Side-chain replacements in a nanobody directed at a Vibrio N-acetyltransferase family protein

A phenylalanine on a β-strand marked the modelled binding site of the target, an N-acetyltransferase family protein from Vibrio. Together with leucine, valine and tyrosine side chains it formed a largely hydrophobic surface, bordered by polar residues. A nanobody (VHH) of 122 residues was altered against this site one replacement at a time. All structures and outcomes were obtained by computation, and none was measured experimentally.

Target sequence: SLFSSTTKYQLYVATENGVLLGFACSQQYRAISAFDDTVEVTVYLAQEAKGKGLGSKLYTQLFSSIRAYGVHRVLSGVALPNDASVALHKRFGFREVGVFNEYAKKHGQYISSVWLEKAFNVESAL

Starting binder sequence: QVQLQESGGGLVQAGGSLRLSCAASGTIYEPEVMGWYRQAPGKERELVAGITSGGVTVYADSVKGRFTISRDNAKNTVYLQMNSLKPEDTAVYYCAVFLLPDPRSGIFPTYWGQGTQVTVSS

Here is the predicted structure of the unmutated complex.
């Protein structure tokens, strides 16, 4: 088993037969105290992990583990195109907020991202 | 084209320390997650420690409090400081990186180093 941090910032790594299959993490959105109750999350899967439901398992574990730490909103940026990741996020209650067009550059190519938001405060409202 | 170069393994007495390094080269992408795995004879490869580009870490229960992972994002290099070593830590240690995918291909590339032997004698 793996030991993760005891804060709202956690990393889960999936390995099978010595092969890295993917990860999910929660990270600080911005180093400004006004944003302390907002986290940014990321999930990535290796080619070998496709079609196995791993993204859902990683996010289930991640969201369960951060529930106790006062997280109010969860943000995720998904580089486009990536229909599978967008679909995964929507299944977990994220909704699209908007697209940043060509705001990053990798391999000499400009890359767009869609940004999604999940409300996380329902449990604290009892 | 990603190449991983590991260093820092060796033979050490129980209670001693070693520091492993792994530099990633040959890519213009910064690795999103870097980490260390180990494989002892007759056992499956297991995660020892991982770290994101933002500094979020995870450790195996067996090494918590004794090992520290860190990274230098400018150099794409990950380190594992191993203190209070035990014979049970004897294994081949592998560096692993997980890169952000190229959106055009949809491939989530992962890369492994060739491994470095750590042997802890009693």
């Amino acid at each position: 088993s793996l030991f993760s941090s005891t804060t709202k910032y956690q990393l889960y790594v999936a390995t099978e037969n010595g092969v890295l299959l993917g990860f999910a993490c929660s990270q600080q959105y911005r180093a400004i105290s006004a944003f302390d109750d907002t986290v940014e999350v990321t999930v990535y899967l290796a080619q070998e992990a496709k079609g196995k439901g791993l993204g859902s398992k990683l996010y289930t574990q991640l969201f369960s583990s951060i529930r106790a730490y006062g997280v109010h909103r969860v943000l995720s940026g998904v580089a486009l195109p990536n229909d599978a990741s967008v679909a995964l996020h929507k299944r977990f209650g994220f909704r699209e907020v908007g697209v940043f067009n060509e705001y990053a550059k990798k391999h000499g190519q400009y890359i767009s991202s869609v940004w999604l938001e999940k409300a996380f405060n329902v449990e604290s409202a009892l | 084209q990603v190449q991983l170069q590991e260093s820092g393994g060796g033979l050490v007495q129980a209670g001693g320390s070693l520091r492993l390094s792994c530099a990633a080269s040959g890519t213009i992408y910064e690795p999103e997650v870097m980490g260390w795995y180990r494989q002892a004879p007759g056992k499956e490869r297991e995660l020892v420690a991982g770290i994101t580009s933002g500094g979020v870490t995870v450790y195996a229960d067996s090494v918590k409090g004794r090992f520290t992972i860190s990274r230098d994002n400018a150099k794409n290099t990950v380190y594992l400081q191993m203190n209070s070593l035990k014979p049970e830590d004897t294994a081949v240690y592998y560096c692993a990186v997980f890169l952000l995918p190229d959106p055009r291909s949809g491939i989530f590339p992962t890369y492994w180093g060739q491994g470095t032997q750590v042997t802890v004698s009693s």

Residues were numbered sequentially along each chain, without an antibody numbering scheme. In the starting model, the binder's CDR1 met target F23 and H107, CDR2 lay against target L11 and Q27, and CDR3 reached target L20, Y44 and I111. Each trial was compared with the reference, the best design up to that point, which was initially the starting binder.

Computationally, the binder carrying E to T at position 32 bound comparably to the reference. This CDR1 residue rested against target F23 both as glutamate and as threonine, which suggested that the contact needed neither a negative charge nor a long side chain. The replacement was not retained.

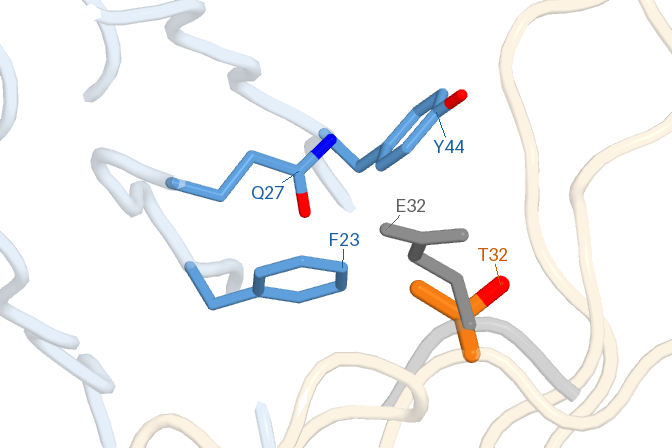
E to T at position 32 near target F23, Q27 and Y44, with the old side chain in gray, the new one in orange and target residues in blue. Here and below, any dashes link polar atoms that lie close in one sampled model; some don't hold up in repeat predictions, and the text doesn't count them.

With F to M at position 98, predicted binding held steady. Binder F98, in CDR3, contacted target L20, whereas the flexible methionine also reached G22 and F23. Elsewhere, binder L100 gained target K106 and binder F108 lost target A46. The wider reach brought no net advantage, and phenylalanine was kept.

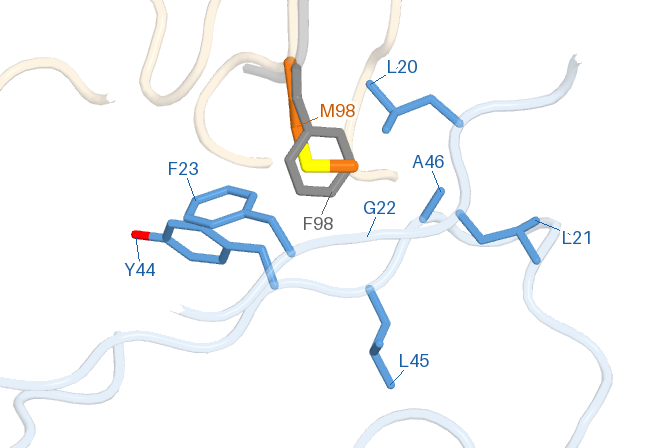
F to M at position 98, with target L20, G22, F23 and A46.

Replacement of G with K at position 50 was predicted to make the nanobody bind far worse, and it was discarded. The CDR2 glycine only grazed target L11, and the lysine variant could not be placed reliably on the target. A long, charged side chain may have found no room beside this hydrophobic surface.

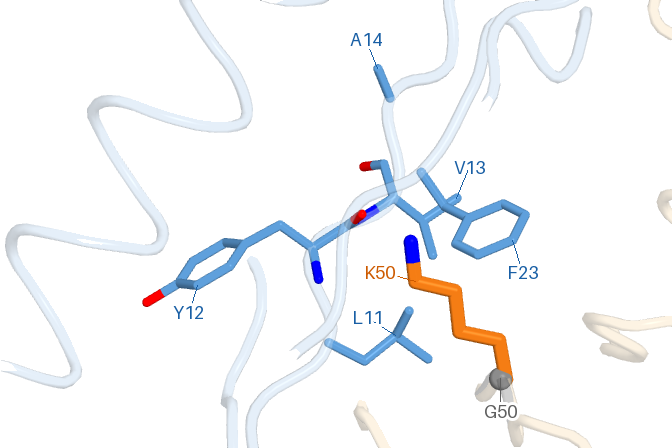
G to K at position 50, with the variant superimposed on the earlier design's pose near target L11, V13 and F23.

The binder carrying G to D at position 54 compared very unfavorably with the reference in computed binding and was set aside. Glycine, in CDR2, made marginal contact with target Q27, while aspartate left the binding geometry uncertain. Repulsion from an acidic target residue such as E40 was one possible cause, although there was no dependable structure to confirm it.

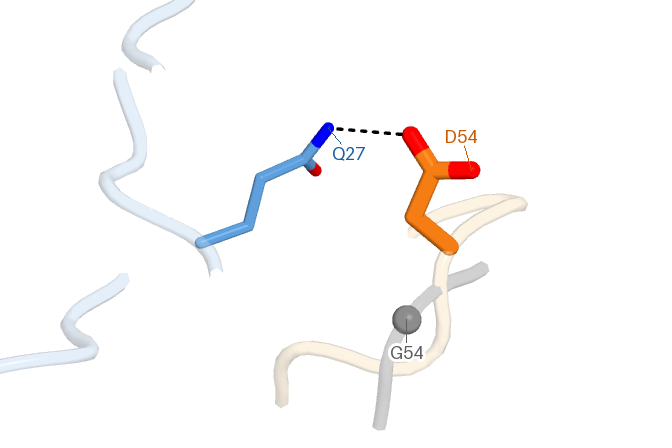
G to D at position 54, beside target Q27.

With F to Y at position 98, predicted binding deteriorated, so the reference stood. Tyrosine preserved the contact with target L20, but in the binder framework Y37 lost its hydrogen bond to target T15 and R45 lost contact with target G18. The added hydroxyl may have been poorly accommodated among nonpolar groups, shifting the framework.

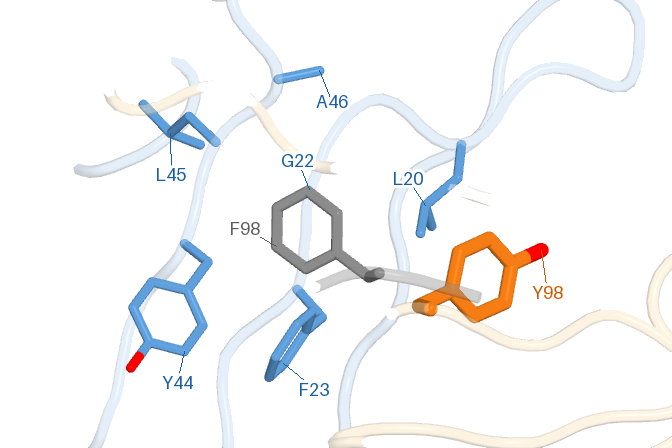
F to Y at position 98, with target L20, G22 and F23.

In the model, F to I at position 98 made no appreciable difference to binding and was not adopted. Isoleucine kept target L20 and added F23, and binder L100 gained target K106. In exchange, binder E32 parted from target F23 and binder R45 from target G18. An aromatic ring thus appeared dispensable here, at least in the starting design.

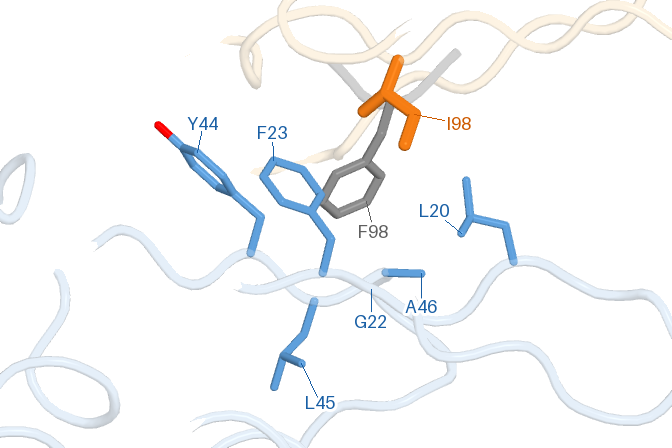
F to I at position 98, with target L20, F23 and Y44.

The binder carrying Y to V at position 59 was computed to bind about as well as the reference, which remained in place. The CDR2 tyrosine brushed target L2, and valine brushed target F3 instead. Such slight contacts with the target's N-terminus probably contributed little.

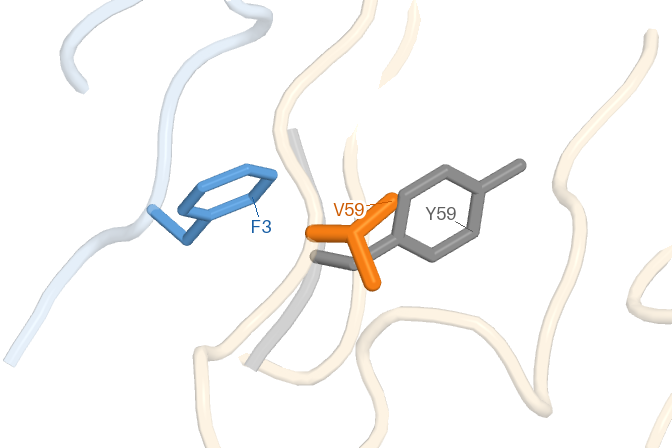
Y to V at position 59, beside target F3.

With Y to L at position 59, expected binding stayed level, and tyrosine was again kept. Leucine made no persistent contact with the target, although binder L100 gained target K106. This supported a peripheral role for position 59.

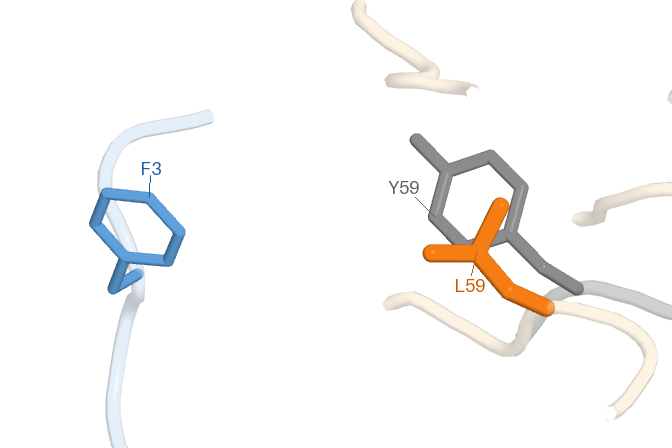
Y to L at position 59, beside target F3.

Replacement of R with G at position 104 left the nanobody binding no differently in the prediction and was not carried forward. The CDR3 arginine had lain against target Q109 and hydrogen-bonded to it, whereas glycine only skimmed target P81. New hydrogen bonds from binder Y29 to the backbone of target H107, and from binder D102 to the same histidine, may have offset the loss.

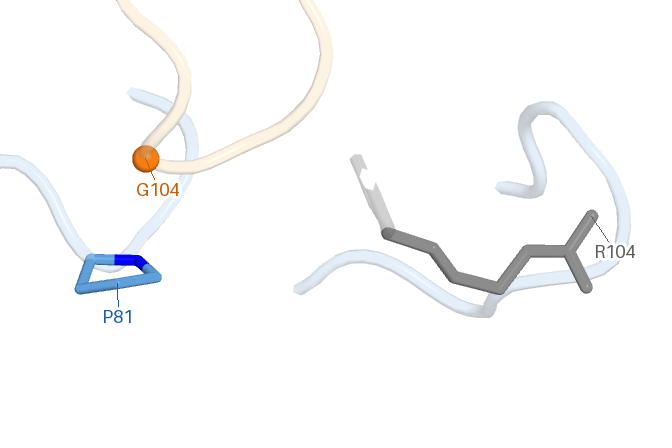
R to G at position 104 near target P81, with the old binder superimposed on the new pose.

Computationally, the binder carrying I to L at position 28 matched the reference without displacing it. The faint contact between this CDR1 residue and target H107 disappeared, while binder F98 gained target G22. Side-chain branching seemed unimportant at this edge of the interface.

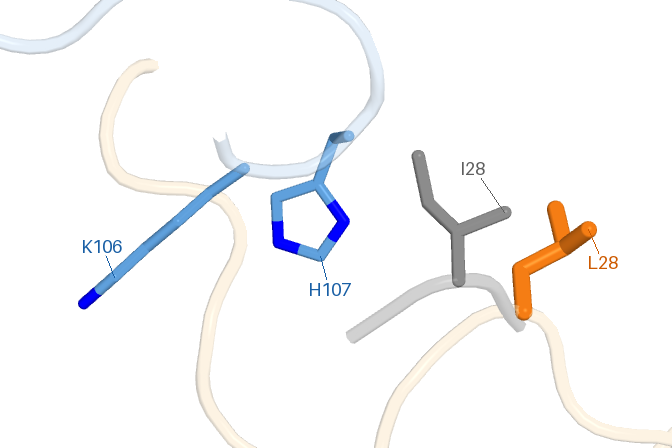
I to L at position 28, with target K106 and H107.

With P to Y at position 101, modelled binding was essentially unchanged, and proline stayed. The CDR3 proline had rested on target Y44, whereas tyrosine formed a backbone hydrogen bond with target H107. A nonpolar contact was apparently traded for a polar one of similar worth.

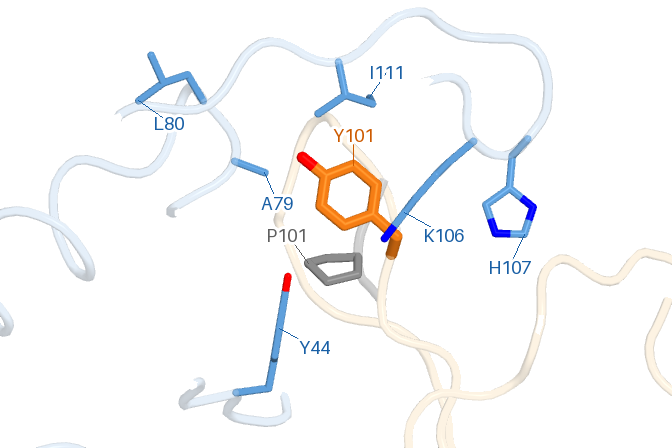
P to Y at position 101, with target Y44, K106 and H107.

Replacement of I with K at position 28 had no clear effect on predicted binding and was not retained. Lysine lacked isoleucine's light contact with target H107 and found no stable partner on the target. Its charge was probably tolerated because it could remain in solvent.

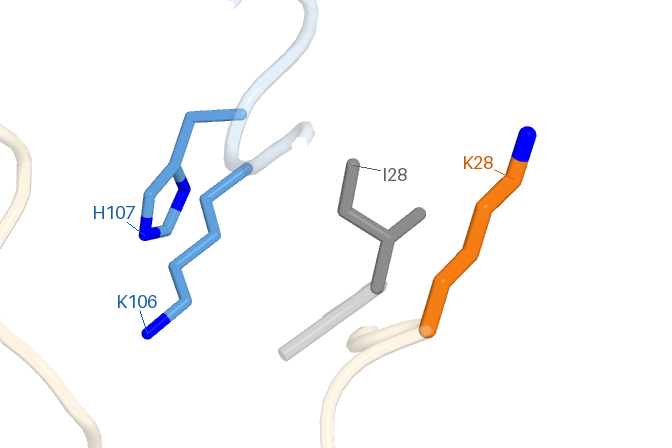
I to K at position 28, with target K106 and H107.

The binder carrying L to K at position 100 was predicted to bind on a par with the reference, which was kept. The CDR3 leucine had packed against target Y44, while lysine made only glancing contact with target K106. The leucine contact therefore seemed to carry little weight.

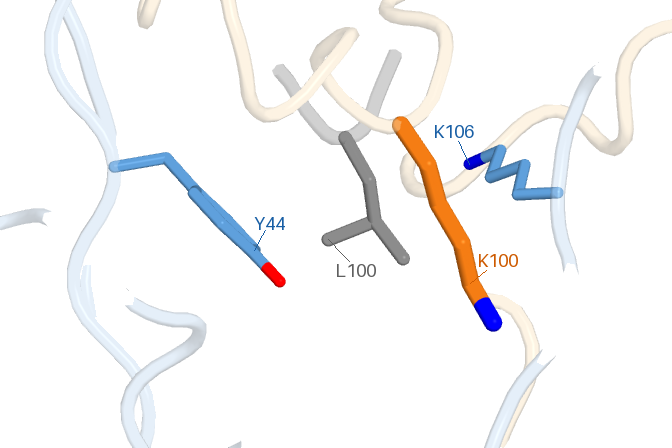
L to K at position 100, with target Y44 and K106.

With V to A at position 33, computed binding held steady, and valine remained. The smaller CDR1 side chain still reached target F23, although binder R45 lost target G18. A methyl group appeared sufficient against the aromatic ring.

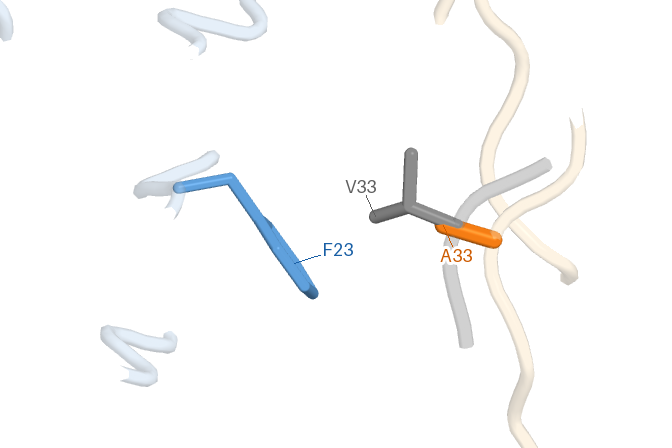
V to A at position 33, beside target F23.

Replacement of G with R at position 54 was predicted to make the nanobody bind far better, and this variant became the reference. Where glycine had scarcely reached target Q27, arginine lay along it, hydrogen-bonded to the backbone of target Q28 and formed a salt bridge with target E40. Binder T52 also gained packing against target Q27. Since aspartate had fared so poorly here, the benefit probably came from a positive, hydrogen-bond-donating group on a side chain long enough to reach the target's carboxylate.

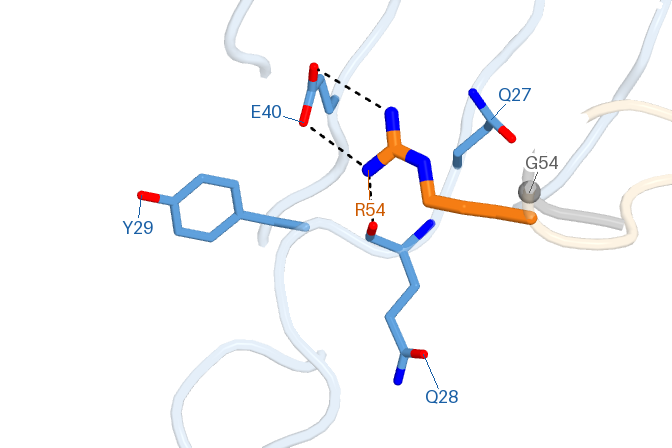
G to R at position 54, with target Q27, Q28, Y29 and E40.

Computationally, the binder carrying F to V at position 108 bound favorably compared with the R54 reference, and both replacements were carried forward. The CDR3 phenylalanine had contacted target F23, Y44, L45 and A46. Valine kept Y44 and L45 and formed a hydrogen bond between its own backbone and that of target L45. Binder A96 gained target L20, binder I107 gained target A46, and binder W112 hydrogen-bonded to the backbone of target G18, while binder L47 and T52 lost packing against target V13 and Q27, respectively. The smaller, β-branched residue, which suits an extended backbone, may have let the loop settle closer to the target strand.

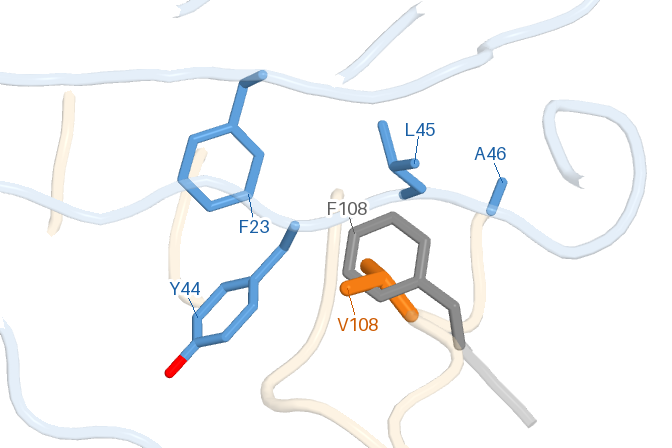
F to V at position 108, with target F23, Y44, L45 and A46.

With F to L at position 98, predicted binding deteriorated sharply versus the reference containing R54 and V108, and phenylalanine was retained. In that reference the ring spanned target V13, L20, G22 and F23, whereas leucine reached only F23. Binder Y37 and A96 also lost target L20, and binder V33 lost target L11. New contacts of binder E32 and L100 with target Y44, and of binder L47 with target V13, did not compensate. Methionine and isoleucine had been tolerated, but both had kept target L20 and were tested in the starting design. The penalty could therefore have reflected leucine's shape, a greater dependence on the ring in the altered interface, or both.

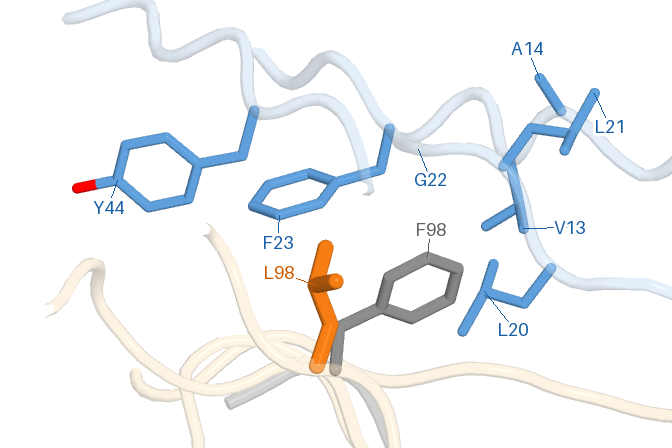
F to L at position 98, with target V13, L20, G22 and F23.

The best design overall combined G to R at position 54 with F to V at position 108. It was predicted to bind far better than the starting binder, and its interface was modelled with confidence.

Final binder sequence: QVQLQESGGGLVQAGGSLRLSCAASGTIYEPEVMGWYRQAPGKERELVAGITSRGVTVYADSVKGRFTISRDNAKNTVYLQMNSLKPEDTAVYYCAVFLLPDPRSGIVPTYWGQGTQVTVSS

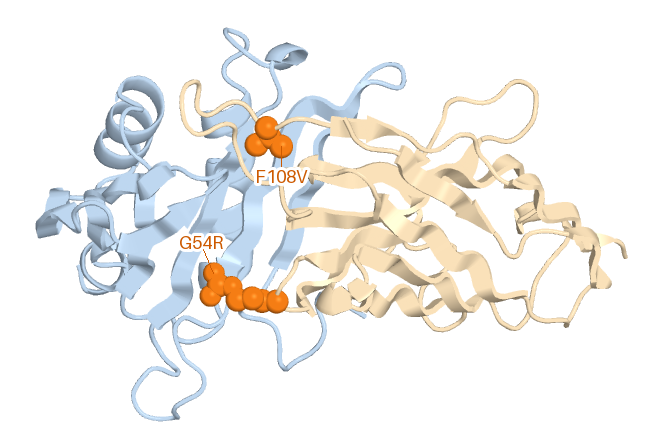
The final complex, with the target in pale blue, the binder in pale orange and the replaced side chains R54 and V108 as orange spheres.

Taken together, the predictions favored a binder that covered the target's hydrophobic strands and made polar bonds around them. Binder F98 lay over target V13, L20, G22 and F23, with binder Y37, A96, T110 and W112 gathered around target L20, and binder V33, T52 and V58 against target L11. The gains came from a long, positive side chain at binder position 54, within reach of target E40, and a compact, β-branched one at position 108, whose backbone paired with target L45. Position 98 called for a nonpolar side chain that maintained contact with target L20, with phenylalanine the safest choice. Binder positions 28, 32, 33, 59, 100, 101 and 104 tolerated the replacements tried without benefiting. The predictions argued against lysine in place of glycine at position 50, an acidic residue at 54 and tyrosine at 98, as well as leucine at 98 in the presence of R54 and V108.